User: The target is an ACB domain-containing protein from Ecdysozoa, possibly just one domain: MGSAVEEAFEKSAADVRNLKSRPTDSELLEVYGLYKQATVGDNNEDAPRFLEFKAKSKWSAWKSYEGISKEEAMQKYTEKVQELVKKYGLT

The starting antibody Fv, numbered sequentially along its heavy (H:) and light (L:) chains, is: VH: EVQLVESGGGLVKPGGSLRLSCAASGFTFSKSYMHWVRQAPGKGLEWVSSISPNGGTIYYADSVKGRFTISRDNSGNSLFLQMNSLRVEDTAVYYCARSTTDEGSSRKYDLLNNWGQGTLVTVSS VL: QSVLTQTPSASGTPGQRVTISCSGSRSNIGDLDVYWFQQFPGAAPQLLIYRGSNRPSGVPARFSGSKSDTSASLAISGLRSEDEAHYYCAALDIIRKALVFGGGTKVTVL

Predicted starting complex, target first:
Amino acid sequence: MGSAVEEAFEKSAADVRNLKSRPTDSELLEVYGLYKQATVGDNNEDAPRFLEFKAKSKWSAWKSYEGISKEEAMQKYTEKVQELVKKYGLT
Amino acid sequence: EVQLVESGGGLVKPGGSLRLSCAASGFTFSKSYMHWVRQAPGKGLEWVSSISPNGGTIYYADSVKGRFTISRDNSGNSLFLQMNSLRVEDTAVYYCARSTTDEGSSRKYDLLNNWGQGTLVTVSS
Amino acid sequence: QSVLTQTPSASGTPGQRVTISCSGSRSNIGDLDVYWFQQFPGAAPQLLIYRGSNRPSGVPARFSGSKSDTSASLAISGLRSEDEAHYYCAALDIIRKALVFGGGTKVTVL
């Protein structure tokens, strides 16, 4: 049911903080974008200020999931974090 | 009137160094983002480097990282480019350029609003 | 090789409409704003269009910009002989952490 998807999502959010090694910047941006889509929905914020490339990367990663439902974003987030747990290990 | 005047260009051998200057007037220099953009003879525009108003944030094109250093002197209204280990492919007209931002909005910035007339750097044996 | 792709040349007769394209990717034009510059022979570039479609003071209304997906267009309506110049598109690029330019389009007025 919907709470099972939410429970898996919340567990994954905890797991990603406990990876044995830091994922690549690309992997972290993907996780961030899915998390924001899952918790907030579509990115309706203005792009970050001039030459704030780190903020722009986060903004863009979230924008890339525009149109995906919160529930679908939760599922994709869980799948991605499970891949990272397999790749990097959990403490 | 906004003015940007580049100087310090010239002929230099590969491996040599040059220091470019850009004298700025007609705007509040310390509140502007500043840039170097170059153009090889008969070619297009290539971004070189950018520096934030307070100098705390700096970016370089990959082709110049480790060789070029951008800096600014806000009390003297001047932008600089220290160019070391110069290569033939660095031959270009170097432009000093200014970008303005609207302090209240991330959506209201201009990119490369004002340009100097350029200074020629020729790297040749 | 320029990061943004422009056709190298375009031409028209006086009074015609000329359109210049600029093709990028999601990391630049797709997610961020596009800017256009006009460069006359022997002169520095000048800002022509900012944030996709806006004209600075002094730029005639016959210059217009638009953006769709990862591409941008500059249109010159009512082409005049003084429009003969090189035109460059530019954007910030999130992945490259850079300003990126197109290769330029030489507009010839016949």

Expert: Every structure and binding outcome here is computed, not measured.

User: The first trial is H:Y59D/H:T101Y. H:Y59 rests against the target's L51 and F53, while H:T101 has no steady contact. Does this tighten or loosen the modelled complex?

Expert: It loosens the modelled complex, so the starting design remains the running best. No reliable pose emerges, but aspartate probably covers those hydrophobic side chains less well than an aromatic ring.

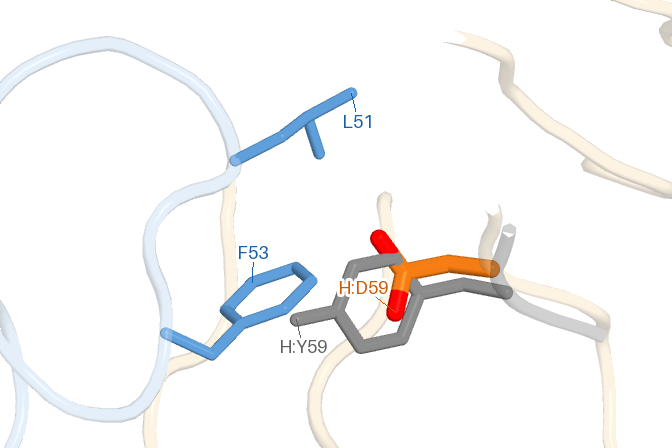
H:Y59D, with the old side chain gray, the new one orange, and target L51 and F53 blue. In every panel, a dashed line is a polar contact in that particular model; the description keeps to bonds found in a majority of the models.

User: H:S50 grazes target L51, and H:S99 touches target F50. Is H:S50N/H:S99L predicted to bind more strongly or more weakly?

Expert: More weakly, so it is dropped. The pose is uncertain, though either larger side chain might crowd the target's loop.

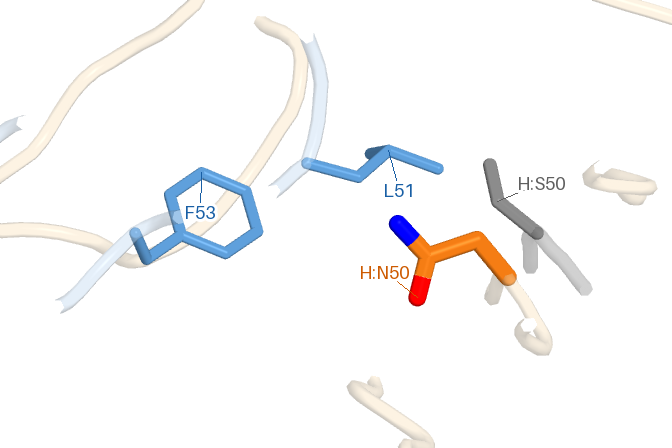
H:S50N beside target L51 and F53.

User: H:Y33 lies against target F50 and L51, and H:R107 brushes target D46. Should I expect H:Y33E/H:R107H to bind better or worse?

Expert: Worse; predicted binding drops, and the starting design stays. The new contacts are unclear. Glutamate may give up the ring's packing without replacing it, though H:R107H could also contribute.

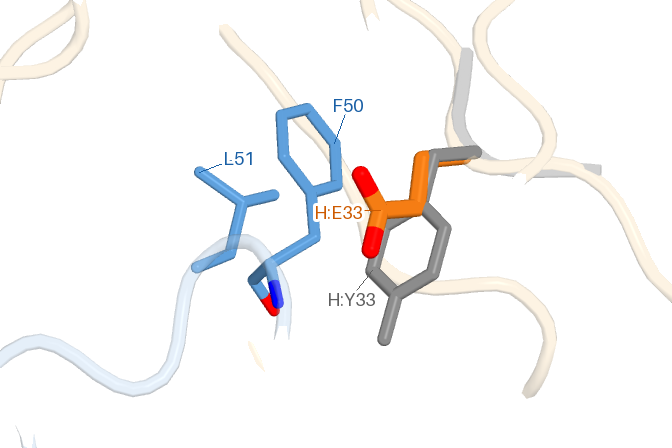
H:Y33E laid onto the earlier pose, with target F50 and L51.

User: Tell me what H:S50R/L:D93N does to affinity. The original residues only skim target L51 and F53, respectively.

Expert: It lowers predicted affinity and is discarded. There is no dependable pose, but arginine may be too bulky and polar beside target L51.

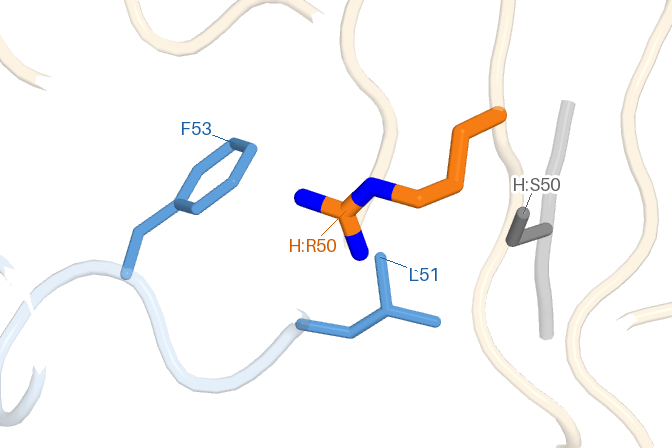
H:S50R near target L51 and F53.

User: H:L111 contacts target F50, and L:K97 lies along target F53. Does H:L111A/L:K97E reduce affinity?

Expert: Yes, computed affinity seems to decrease, so neither mutation is kept. The pose is unresolved; both substitutions shorten a side chain, which could leave these phenylalanines less covered.

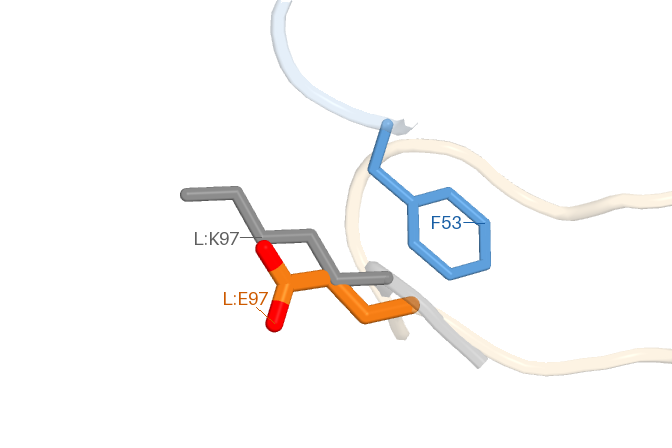
L:K97E beside target F53.

User: L:L92 touches target F50 and F53, while L:I94 meets target K56 and S57. Up, down or flat: where does predicted binding go with L:L92T/L:I94G?

Expert: Down, leaving the starting design in place. The variant cannot be placed reliably, but trimming two hydrophobic side chains probably removes useful packing.

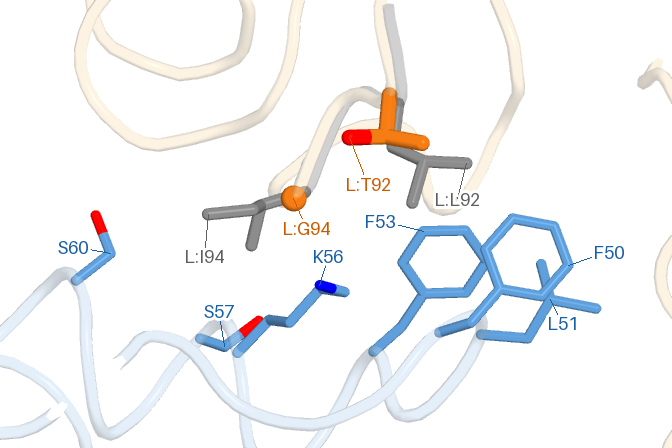
L:L92T/L:I94G laid onto the earlier pose, with target F50, F53, K56 and S57.

User: H:Y33D/L:R51W replaces the tyrosine against target F50 and L51, and an arginine with no steady contact. Does the complex tighten or loosen?

Expert: The modelled complex tightens, and this becomes the running best. In a shifted pose, H:D33 forms a salt bridge with target R49, hydrogen-bonds to the F50 backbone and touches L51. L:W51 lies against target W59.

Elsewhere, H:P53 meets target R49, H:D110 pairs with target K56, and L:R26 trades target S64 for S26. H:S99 leaves target F50, and L:D31 loses its hydrogen bond to target S60.

Aspartate may fit the loop where the longer glutamate did not, or the new aromatic contact may drive the gain; neither mutation is tested alone.

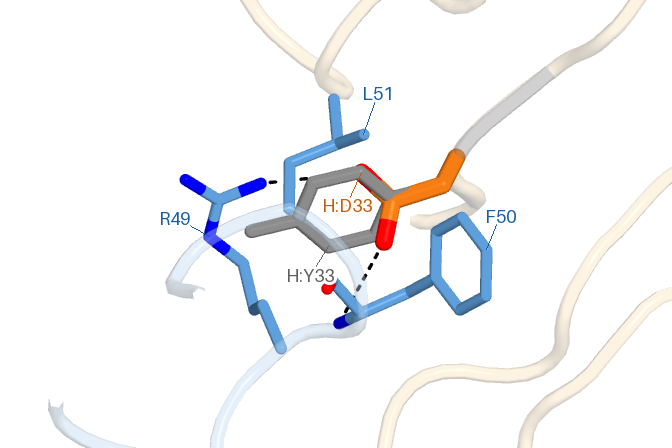
H:Y33D with target R49, F50 and L51, the old binder laid onto the new pose.

User: L:D33 now makes a salt bridge with target K56 and a hydrogen bond with S60, and L:W51 meets target W59. Is L:D33T/L:W51K a stronger or weaker binder than the running best?

Expert: A weaker one in the prediction, so it is set aside. No clear pose results, but losing the charge pair, the aromatic contact or both is a plausible cause.

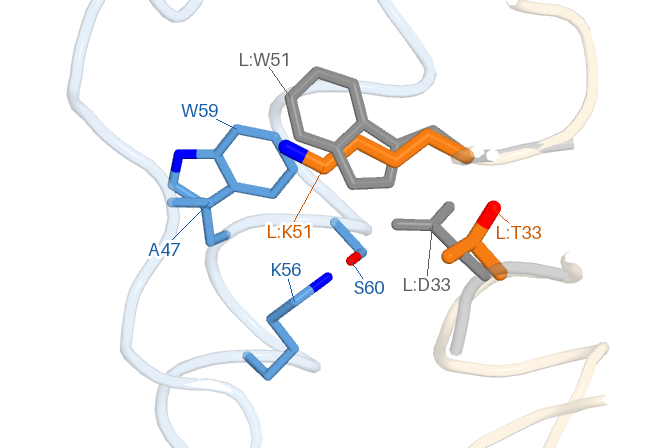
L:D33T/L:W51K laid onto the earlier pose, with target K56, W59 and S60.

User: H:H35 touches target F50, and H:D110 pairs with target K56. If I order H:H35Y/H:D110F, should I expect better or worse binding?

Expert: Far worse, by prediction, so the running best stands. Its geometry is uncertain. Tyrosine may crowd target F50, while phenylalanine cannot balance the charge of target K56.

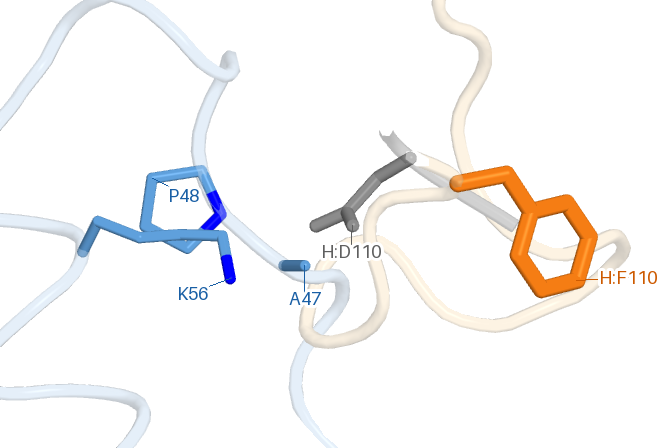
H:D110F laid onto the earlier pose, near target A47, P48 and K56.

User: H:T57 contacts target L51, and H:R107 now grazes target A47. What does H:T57R/H:R107F do to affinity?

Expert: It lowers computed affinity and is not kept. Without a trustworthy pose, the contacts do not explain why.

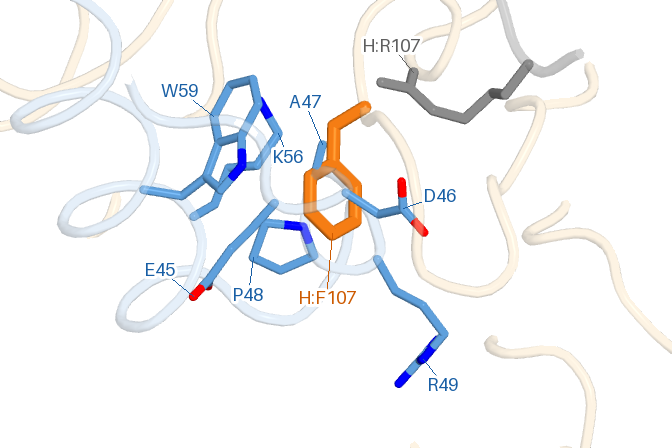
H:R107F laid onto the earlier pose, near target D46, A47, P48 and R49.

User: H:N54 has no stable contact, and H:L111 sits against target F50. Does H:N54D/H:L111E reduce affinity?

Expert: No, predicted affinity seems to increase, making this the running best. H:E111 still touches target F50 and forms a salt bridge with K56, while H:D110 loses its own. H:S99 and H:L112 gain contact with target F50 as L:L99 recedes, and H:D33 adds packing against target R49.

Unlike alanine, glutamate may offer both a stem long enough for the ring and a charge for the lysine. H:D54 makes no steady contact, but could still contribute.

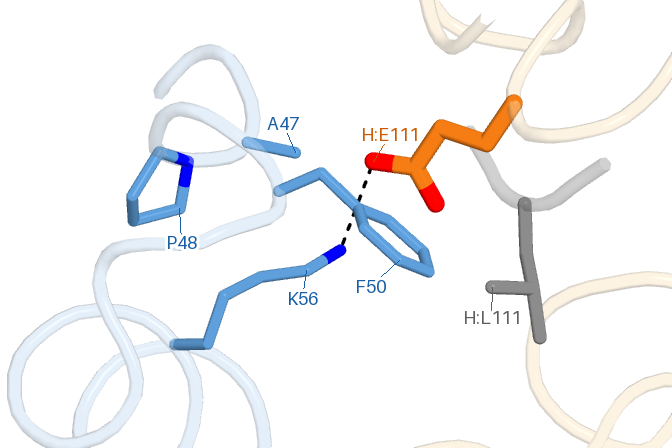
H:L111E among target A47, P48, F50 and K56.

User: H:G104 has no regular contact, and L:L99 only brushes target F50. Does H:G104S/L:L99D send modelled binding up, down or nowhere?

Expert: Far down, so it is rejected. The pose is unsettled, but burying an unpaired charge near target F50 could be costly.

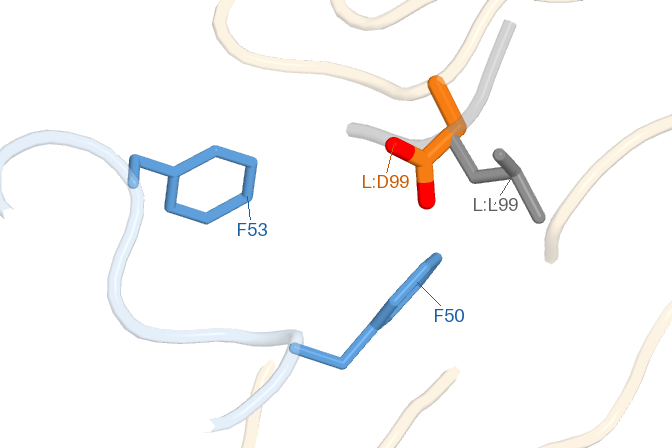
L:L99D laid onto the earlier pose, with target F50 and F53.

User: H:S50 now sits against target L51, and H:E111 engages target F50 and K56. Does H:S50F/H:E111L tighten or loosen the complex?

Expert: It greatly loosens the modelled complex, and the running best holds. No convincing pose emerges. Leucine cannot keep the salt bridge, and phenylalanine may overfill position H:50, where every larger residue tried has accompanied a loss.

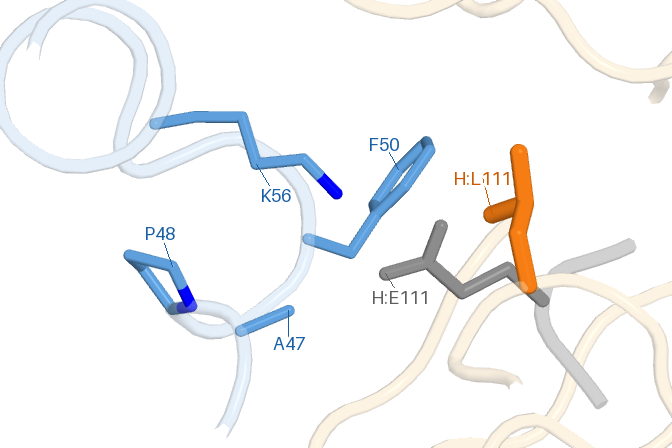
H:E111L among target A47, P48, F50 and K56.

User: L:D31 hydrogen-bonds to target S26 and touches both S26 and L29; L:K97 flanks target F53. Is L:D31F/L:K97E stronger or weaker?

Expert: Much weaker in the prediction, so it is dropped. Both new residues keep the same neighbors, but the hydrogen bond disappears and H:D33 loses packing against target R49. The missing bond may matter, as may L:K97E, which also appeared in an earlier loss. These contacts do not fully explain so large a drop.

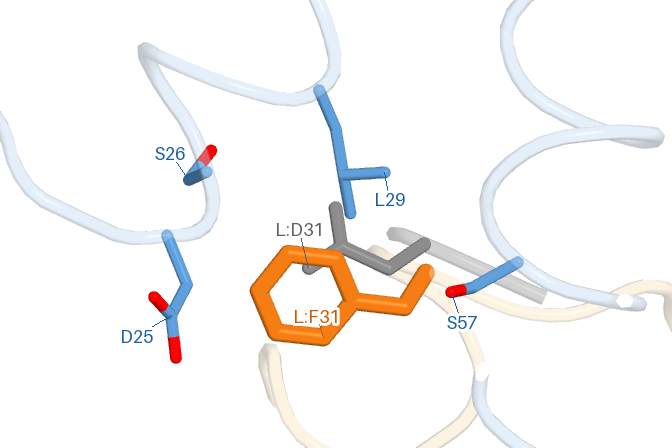
L:D31F near target D25, S26, L29 and S57.

User: Neither H:T100 nor L:G52 steadily contacts the target. Would H:T100S/L:G52N bind better or worse?

Expert: Better; predicted binding improves, and both mutations are kept. Neither new residue has a steady target contact, so the contacts leave the gain unexplained.

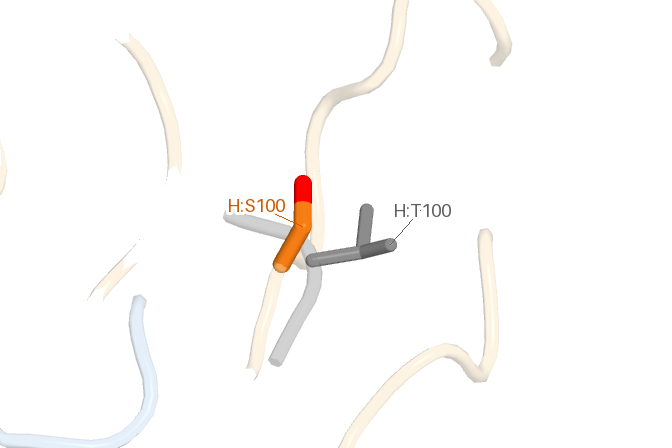
H:T100S, with no target residue close enough to draw.

User: Which design is best overall?

Expert: The one carrying H:Y33D/H:N54D/H:T100S/H:L111E/L:R51W/L:G52N, with a confidently modelled interface and far better predicted binding than the start: VH: EVQLVESGGGLVKPGGSLRLSCAASGFTFSKSDMHWVRQAPGKGLEWVSSISPDGGTIYYADSVKGRFTISRDNSGNSLFLQMNSLRVEDTAVYYCARSSTDEGSSRKYDELNNWGQGTLVTVSS VL: QSVLTQTPSASGTPGQRVTISCSGSRSNIGDLDVYWFQQFPGAAPQLLIYWNSNRPSGVPARFSGSKSDTSASLAISGLRSEDEAHYYCAALDIIRKALVFGGGTKVTVL

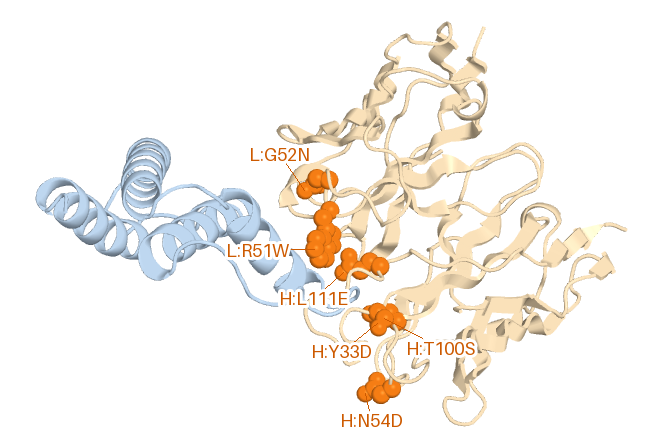
The final complex, with the target pale blue, the binder pale orange and the changed side chains as orange spheres.

User: What does this target want from a binder?

Expert: The predictions favor a snug enclosure for target F50, L51 and F53. F50 is surrounded by H:H35, H:S99, H:E111, H:L112, L:Y35 and L:L92. L51 meets small H:S50 and aromatic H:Y59, while F53 meets H:Y59, L:L92, L:I94 and L:K97.

Around that hydrophobic center, they favor acidic side chains with partners: H:D33 for target R49 and the loop backbone, H:E111 for target K56, L:D31 for target S26 and L:D33 for target S60. Aromatic L:W51 covers target A47 and W59.

They argue against enlarging H:S50 or H:H35, trimming L:L92 and L:I94, and placing acids at H:59, L:97 or L:99. Because the mutations come in pairs, each single-position preference remains an inference.